The target is a DUF5680 domain-containing protein from the Patescibacteria group.

Target sequence: MSINNLKETQGFFFEMMLAGYTSKEEPEKFFQFDGHKGTKRFSYQKAGGWHGIDEWEHTSGEWSKGTTLIYKDGRPVWQMDYWGYYPKECIPFLKKALAKNYRERLWLGGRGPNIFELPNESWFYSNSTFVEHDFHEFLGRDFIVDKVTRKEVGWHRYTGSSFLKT

Starting nanobody, numbered sequentially along the chain: QVQLVESGGGLVQPGGSLRLSCAASGFTLSRYPNSWVRQAPGEGFEWVSSINRSGQIYDGDSAKGRFTTSRDDAKNTLYLQMSNLQPEDTGVYYCATLLSGLFKPASLSWGQGTQVTVSS

This is the structural model for those sequences.
């Protein structure tokens, strides 16, 4: 996989995430059983053999986990796993924060902006990274902090890599 | 004890310059992301710029082309060099550090702020 494929993979990542955020369709649900509410899946494809999947689920306690996978010509080329705890009331704000970087096509060592806030919102979003790599290999933690209490109200850890030899 | 102390604010005329400083104690500033944040009277907080652990700088729209963020690791101090200041830059400027670890809850540490007033 060439360096050009890494740039293309990154571009595809932003396209698929925005498509998921702007989709009017309910995500596919699968793997439902006794008490389990099901795993949600968003699928996205583009000409040239590009396919992407984002799968996630929530627990009853606002814990969540998910996986983003990207394929080129049927082969996995990139992955990210994420997990953590975000209260339900934080999710719309979290989506706005992440969407900012997806629209701007910015990977700042991780999946979100350094700091994001809106006027008259009580929260900051931020994204911390813990390795010196960027889209090829990463380990990060994003979170929302209340401006007044200065305490964290929610967070996700995430990690992943491309499958390039670099 | 974690502490951030901003200084260097003041009254300037439009077009003027100021250099803000933020001295940190009780922790190593370069181990965490650091930001300049400002608040105009009666407004919400606005992100001005950030610097990550590796020294990469990320500017908000208000900072691009006019403000320069830097960090002196030996002095454990964050700086904001502001130029071509305009009345809309008036506000209290805070140095903020998001103290976090991979397995620790984040917390936001701010100083008391330093006032910047731009008027003729």
């Amino acid at each position: 996989m060439s360096i050009n494929n890494l740039k293309e993979t990154q571009g595809f990542f932003f396209e698929m995430m925005l498509a998921g955020y702007t989709s009017k369709e309910e995500p596919e649900k699968f793997f439902q059983f006794d008490g389990h509410k099901g795993t949600k899946r968003f699928s996205y494809q583009k000409a040239g053999g590009w396919h992407g999947i984002d799968e996630w689920e929530h627990t009853s306690g606002e814990w969540s986990k998910g996986t983003t996978l990207i394929y080129k010509d049927g082969r996995p080329v990139w992955q990210m796993d994420y997990w953590g705890y975000y209260p339900k009331e934080c999710i719309p704000f979290l989506k706005k924060a992440l969407a900012k970087n997806y629209r701007e096509r910015l990977w700042l060592g991780g999946r979100g902006p350094n700091i994001f806030e809106l006027p008259n919102e009580s929260w900051f979003y931020s994204n911390s990274t813990f390795v010196e790599h960027d889209f090829h290999e990463f380990l990060g933690r994003d979170f929302i902090v209340d401006k007044v209490t200065r305490k964290e109200v929610g967070w996700h850890r995430y990690t992943g890599s491309s499958f390039l030899k670099t | 004890q974690v502490q951030l102390v901003e200084s260097g604010g003041g009254l300037v005329q439009p077009g003027g310059s100021l250099r803000l400083s933020c001295a940190a104690s009780g922790f190593t500033l370069s181990r965490y992301p650091n930001s300049w944040v400002r608040q105009a009277p009666g407004e919400g907080f606005e992100w001005v710029s950030s610097i990550n652990r590796s020294g990469q700088i990320y500017d908000g729209d208000s900072a691009k082309g006019r403000f320069t963020t830097s960090r002196d690791d030996a002095k454990n101090t964050l700086y904001l060099q502001m130029s071509n200041l305009q009345p809309e830059d008036t506000g209290v400027y805070y140095c903020a550090t998001l103290l976090s670890g991979l397995f620790k809850p984040a917390s936001l540490s701010w100083g008391q702020g330093t006032q910047v007033t731009v008027s003729s």

All structures and effects on binding described here are computed predictions, with no laboratory measurement behind them.

Mutant 1 changes the binder's CDR3 with F103→L, A106→L and L108→Y. Predicted affinity falls sharply. In the starting design, F103 rests against target R157, A106 against target F143, and L108 against target F124 and R150. Positions 106 and 108 also hydrogen-bond to the target's backbone, a pairing that bulkier side chains might disturb. The mutant cannot be placed reliably, and the starting design remains the template, the best design so far.

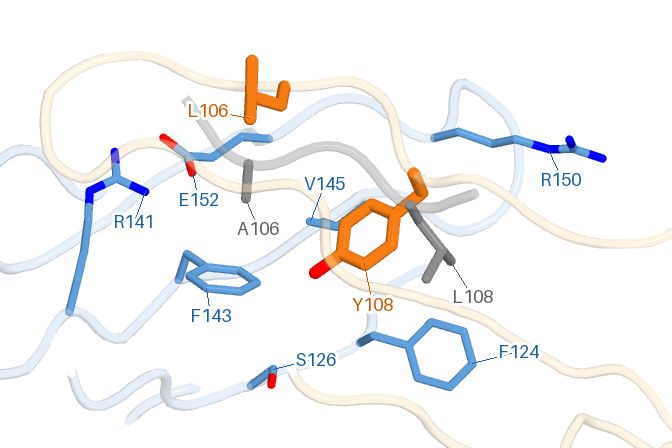
A106→L and L108→Y laid onto the earlier pose near target F124, F143 and R150, with old side chains gray, new ones orange and target residues blue. Here and below, any dashes link polar atoms that lie close in one sampled model; the text counts only contacts that most of the models share.

Mutant 2 carries Y58→E in CDR2, with G101→S and S107→Y in CDR3. The predicted effect is positive. Y58 lies against target L108 and N114, whereas E58 forms a salt bridge with target K100 and a hydrogen bond to the backbone of N114. Positions 101 and 107 only graze the target before and after, so E58 is the likeliest contributor, though it is not tested alone. This becomes the template.

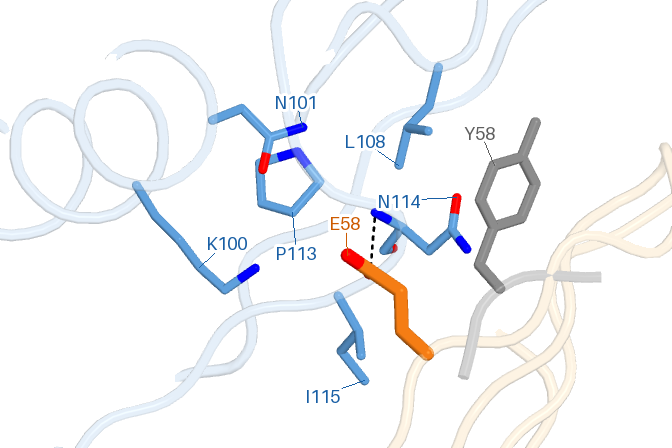
Y58→E beside target K100, L108 and N114.

Mutant 3 combines P33→L in CDR1, S54→N in CDR2 and L108→I, and predicted affinity rises. Proline hardly reaches the target, but L33 settles against target N114 and I115. N54 hydrogen-bonds to target H133, where serine has no steady partner. I108 keeps leucine's contacts and adds target V145, while framework W47 gains target F124. Fuller cover of this hydrophobic surface plausibly helps, and all three mutations are carried forward.

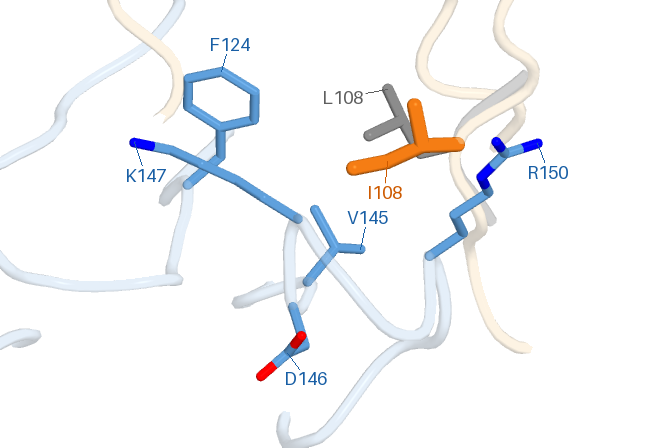
L108→I among target F124, V145 and R150.

Mutant 4, with S100→P, F103→A and I108→N, is computed to be strongly unfavorable. No dependable complex emerges, so the reasons are inferred from the template. Proline lacks the hydroxyl with which S100 bonds to target S128, alanine offers target R157 little surface, and asparagine puts a polar amide beside target F124 and V145. The template is unchanged.

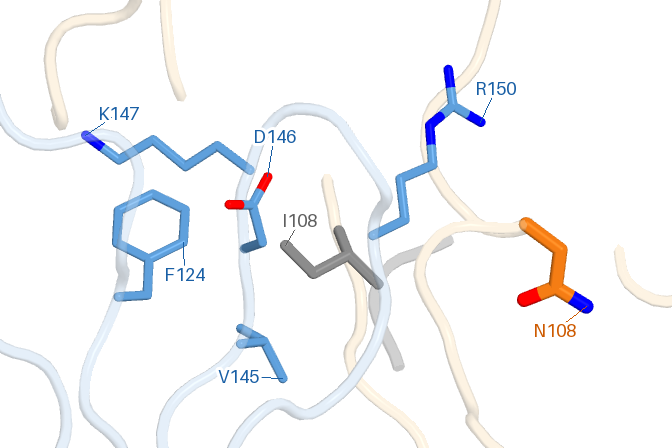
I108→N laid onto the earlier pose, with target F124, V145 and R150.

In mutant 5, S50→R in CDR2 joins E58→F and S100→Y. Predicted affinity falls steeply. R50 gains a salt bridge to target E117 but sits close to the like charge of target K147. F58 trades a hydrogen bond with target N114 for contact with I115, and Y100 covers target S128, F130 and F143 without serine's hydrogen bond. Framework V37 and F45 lose their packing, which suggests that the larger residues shift the binder. None is kept.

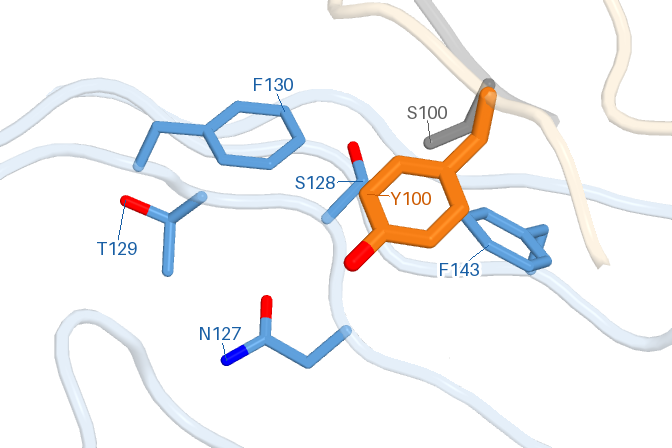
S100→Y near target S128, F130 and F143.

Mutant 6 pairs L33→K with I108→P, and the predicted effect is strongly negative. Its position on the target is uncertain. Lysine would bring a charge beside the hydrophobic target I115, and proline, which has no backbone NH, could break the main-chain pairing with target R150. The template stays.

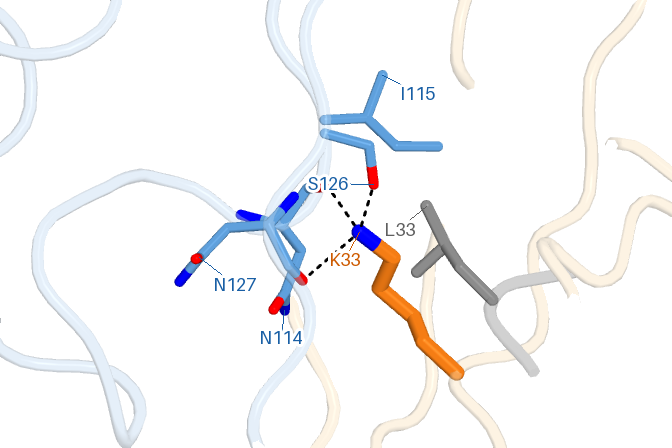
L33→K with target N114 and I115.

Mutant 7 introduces Q56→R in CDR2 and L98→I in CDR3. The pair is computed to be favorable. Q56 only brushes target N114, while the longer arginine lies against target L108. Position 98 touches target F143 with either side chain, so its contacts show no clear advantage. Framework W110 also gains packing on target K147. Both mutations enter the template.

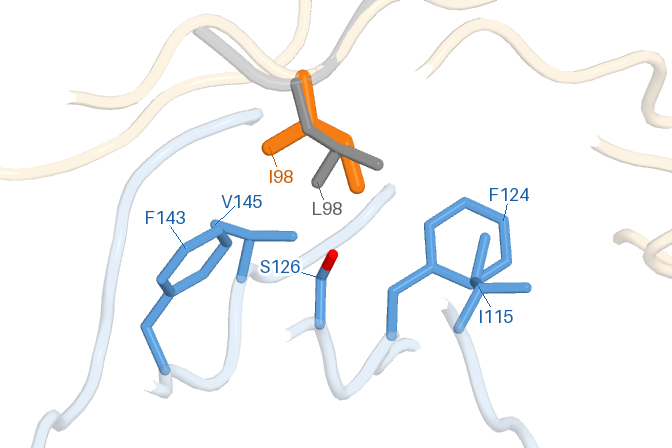
L98→I among target I115, F124, F143 and V145.

With R53→H and E58→D in CDR2 and K104→E in CDR3, mutant 8 rises in predicted affinity. R53 bonds to the backbone of target T129; H53 bonds instead to target E132, as binder N54 now does too. The shorter D58 retains a hydrogen bond to target N114. Position 104 binds target R141 through its backbone either way, although a negative charge may suit that arginine better. This mutant takes over as the template.

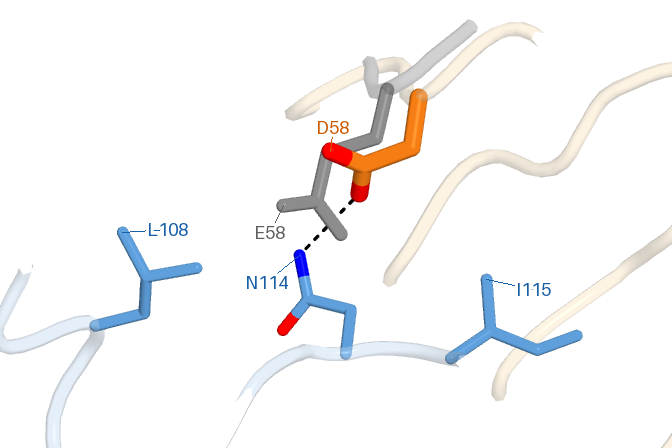
E58→D beside target L108, N114 and I115.

Mutant 9 makes S50→M and N52→H in CDR2, with a large negative predicted effect. Methionine reaches target I115 and F124, but H52 loses the asparagine's hydrogen bond to target N114. Framework V37 and W47 also give up contacts, so the new packing may come at the expense of the old. Neither mutation is retained.

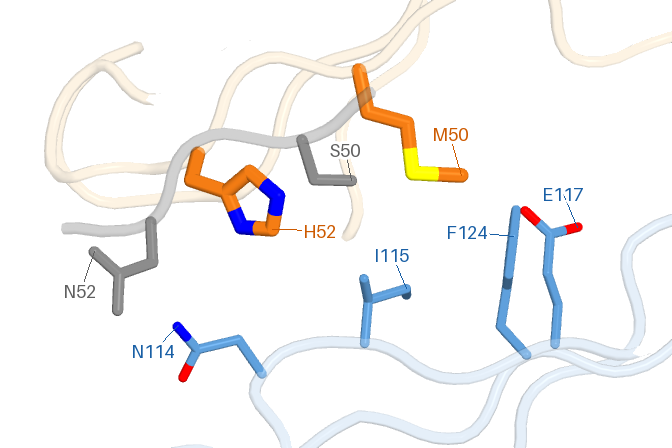
S50→M and N52→H near target N114, I115 and F124.

Mutant 10 contains L33→I, H53→Y and N54→Y. Predicted affinity falls. I33 still meets target I115 and adds N114, and Y54 bonds to target H133. However, neither tyrosine holds target E132, and binder D58 lets go of target N114. The lost polar contacts probably outweigh the gains, and the template stands.

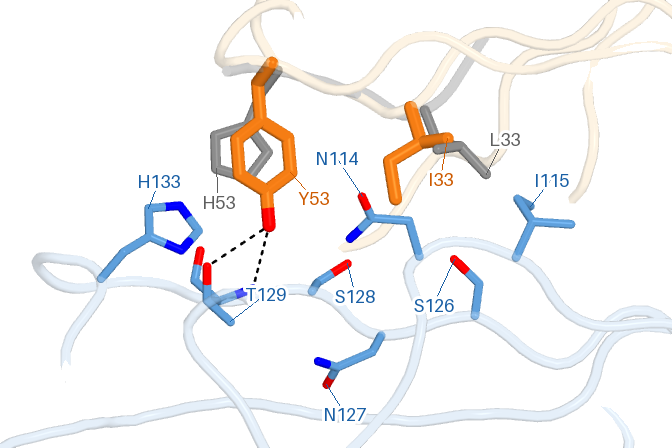
L33→I and H53→Y with target N114, I115, S128 and T129.

Mutant 11, carrying L102→E and I108→E in CDR3, is computed to be highly unfavorable. L102 nestles among target F130, L139 and R157, and its backbone bonds to that arginine; glutamate keeps only F130. E108 preserves its backbone bond but no longer packs against target V145 or R150. Despite the nearby arginines, both sites appear to prefer nonpolar side chains. The mutant is set aside.

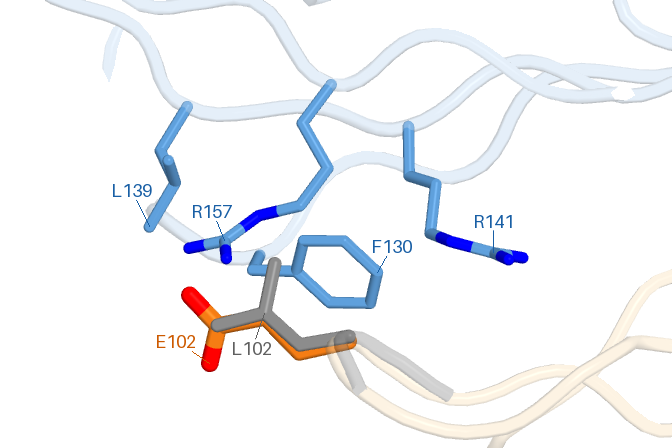
L102→E among target F130, L139 and R157.

For mutant 12, the mutations are R56→S, D58→R and Y107→H, and predicted affinity falls a long way. S56 loses target L108. R58 takes up that contact but forfeits the hydrogen bond to target N114, while position 107 stays peripheral. Binder L33, V37 and W47 lose contacts as well, so an arginine at 58 seems a poor substitute for the R56 and D58 pair, which the template keeps.

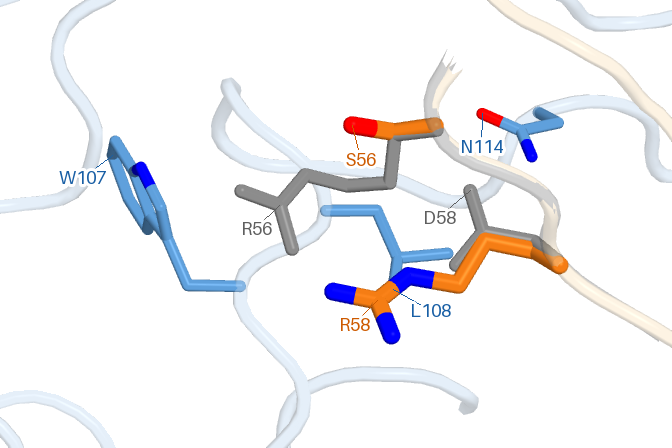
R56→S and D58→R near target W107, L108 and N114, with the old binder laid onto the new pose.

Mutant 13 brings together L33→H, S100→T and P105→Y. The predicted effect is strongly negative. In the template these positions contact target I115, S128 and E152, respectively. Each replacement is bulkier or differently shaped and might crowd its site, but without a trustworthy model of the complex the cause stays open. Nothing is carried forward.

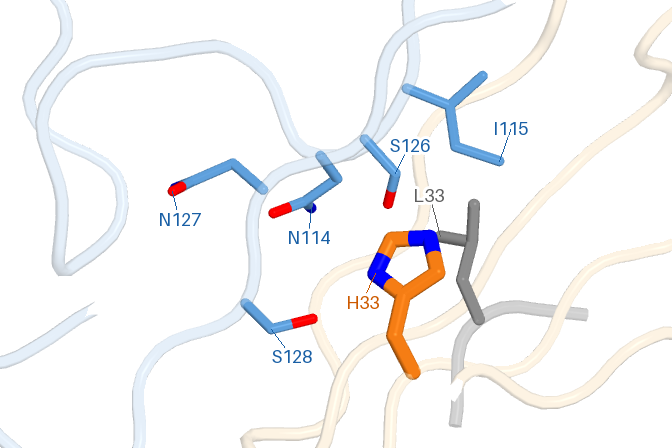
L33→H beside target N114, I115 and S126.

Mutant 14 has R56→S, I98→L and L102→T, a set computed to be very unfavorable. Its binding mode is unresolved. Serine is probably too short to reach target L108, and threonine too small and polar to replace leucine against target F130 and L139. Leucine at 98 is accommodated in earlier templates, making it a less likely cause of so large a loss. The template is retained.

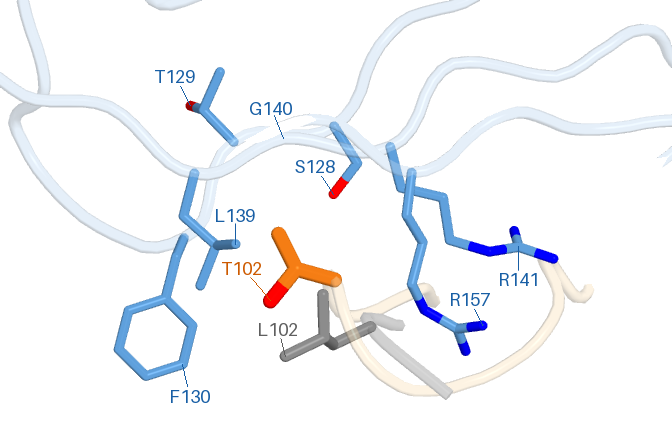
L102→T with target F130, L139 and R157.

In mutant 15, I98→Y, L102→I and F103→G make predicted affinity fall sharply. Y98 keeps target F143 and adds S126, but I102 and G103 merely skim target R157, and binder N52 and H53 lose their hydrogen bonds. Hydrophobicity alone may not suffice at 102, although the flexible glycine next door could also loosen the loop. These mutations are dropped.

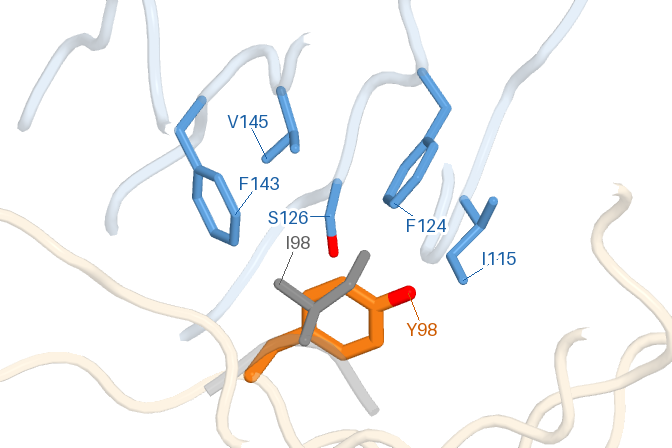
I98→Y near target F124, S126 and F143.

Mutant 16 alters CDR2 with N54→R, R56→F and D58→N, and the predicted effect is negative. N58 preserves the hydrogen bond to target N114. However, neither R54 nor its neighbor H53 bonds to target E132, and F56 fails to take over arginine's contact with target L108. Either loss could account for the result. The template does not change.

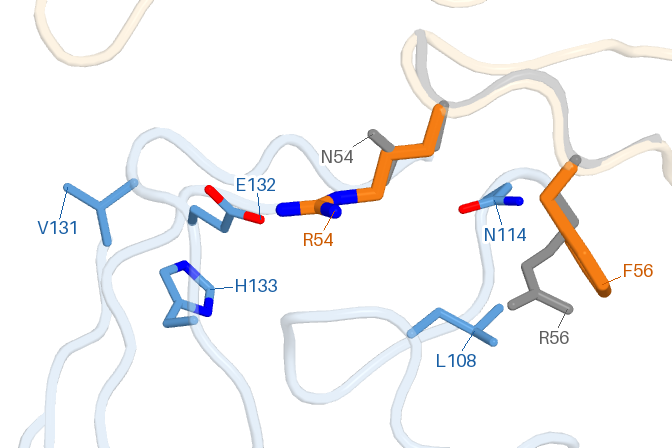
N54→R and R56→F with target L108, N114 and E132.

Mutant 17 combines N54→R, L102→Y and F103→E. It is computed to be unfavorable. Here R54 forms a salt bridge with target E132, and Y102 keeps all of leucine's contacts. E103, despite its complementary charge, makes little contact with target R157, which suggests that the phenyl ring suits this arginine better than an acid does. Binder W110 also loses its bond to the backbone of target K147. The mutant is not adopted.

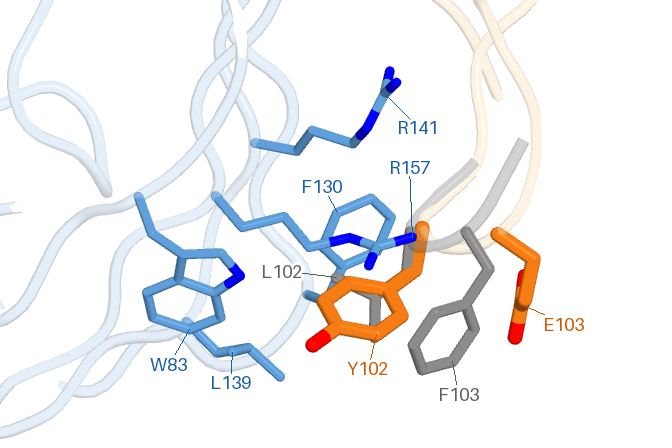
L102→Y and F103→E beside target F130, L139 and R157.

Mutant 18 carries H53→Y, L102→E and F103→Q, and predicted affinity falls greatly. Y53 exchanges the hydrogen bond to target E132 for contact with V131. Neither E102 nor Q103 stays on the target, and binder E104 loses its backbone bond to target R141, as though this stretch of CDR3 peels away. The template is kept.

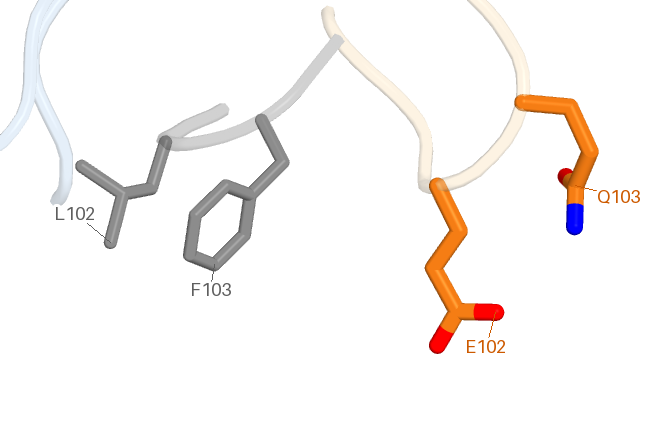
L102→E and F103→Q with the old binder laid onto the new pose and no target residue close enough to draw.

The best design is mutant 8, whose predicted binding is far better than that of the start and whose interface is modelled with confidence. It accumulates P33→L, R53→H, S54→N, Q56→R, Y58→D, L98→I, G101→S, K104→E, S107→Y and L108→I.

Final sequence: QVQLVESGGGLVQPGGSLRLSCAASGFTLSRYLNSWVRQAPGEGFEWVSSINHNGRIDDGDSAKGRFTTSRDDAKNTLYLQMSNLQPEDTGVYYCATILSSLFEPAYISWGQGTQVTVSS

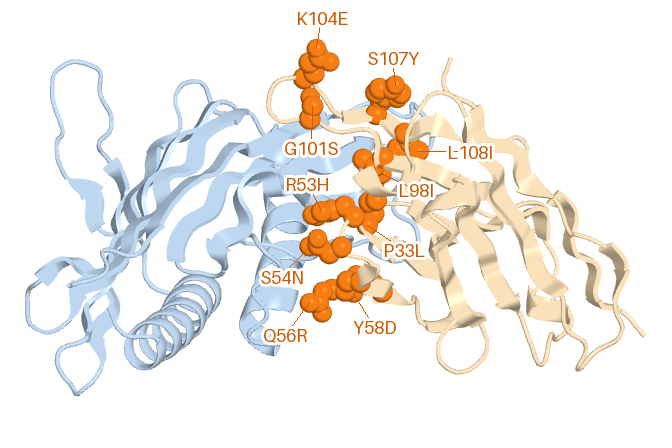
The whole final complex, with the target pale blue, the binder pale orange and side chains that differ from the start as orange spheres.

Because the mutations come in groups, preferences at single positions are inferences. The predictions favor a CDR3 that lays nonpolar side chains across the target's strands: I98 on target F143, L102 among target F130, L139 and R157, F103 on that same arginine, and I108 on target F124 and V145. They favor small residues at binder 100 and 106, with serine bonding to target S128, and intact backbone bonds from binder 104, 106 and 108 to target R141, E152 and R150. Binder L33, V37 and W47 extend the hydrophobic cover over target I115 and F124, while binder F45 and W110 meet target K147.

In CDR2, the predictions favor compact hydrogen-bonding residues, with N52 and D58 facing target N114 and H53 and N54 facing target E132, plus the long R56 on target L108. They disfavor bulk at binder 50 and 100, charged or small polar residues at 102 and 108, proline at 100 or 108, lysine or histidine at 33, and loss of the ring at 103. A new contact seldom improves predicted affinity when it displaces the framework packing or these hydrogen bonds.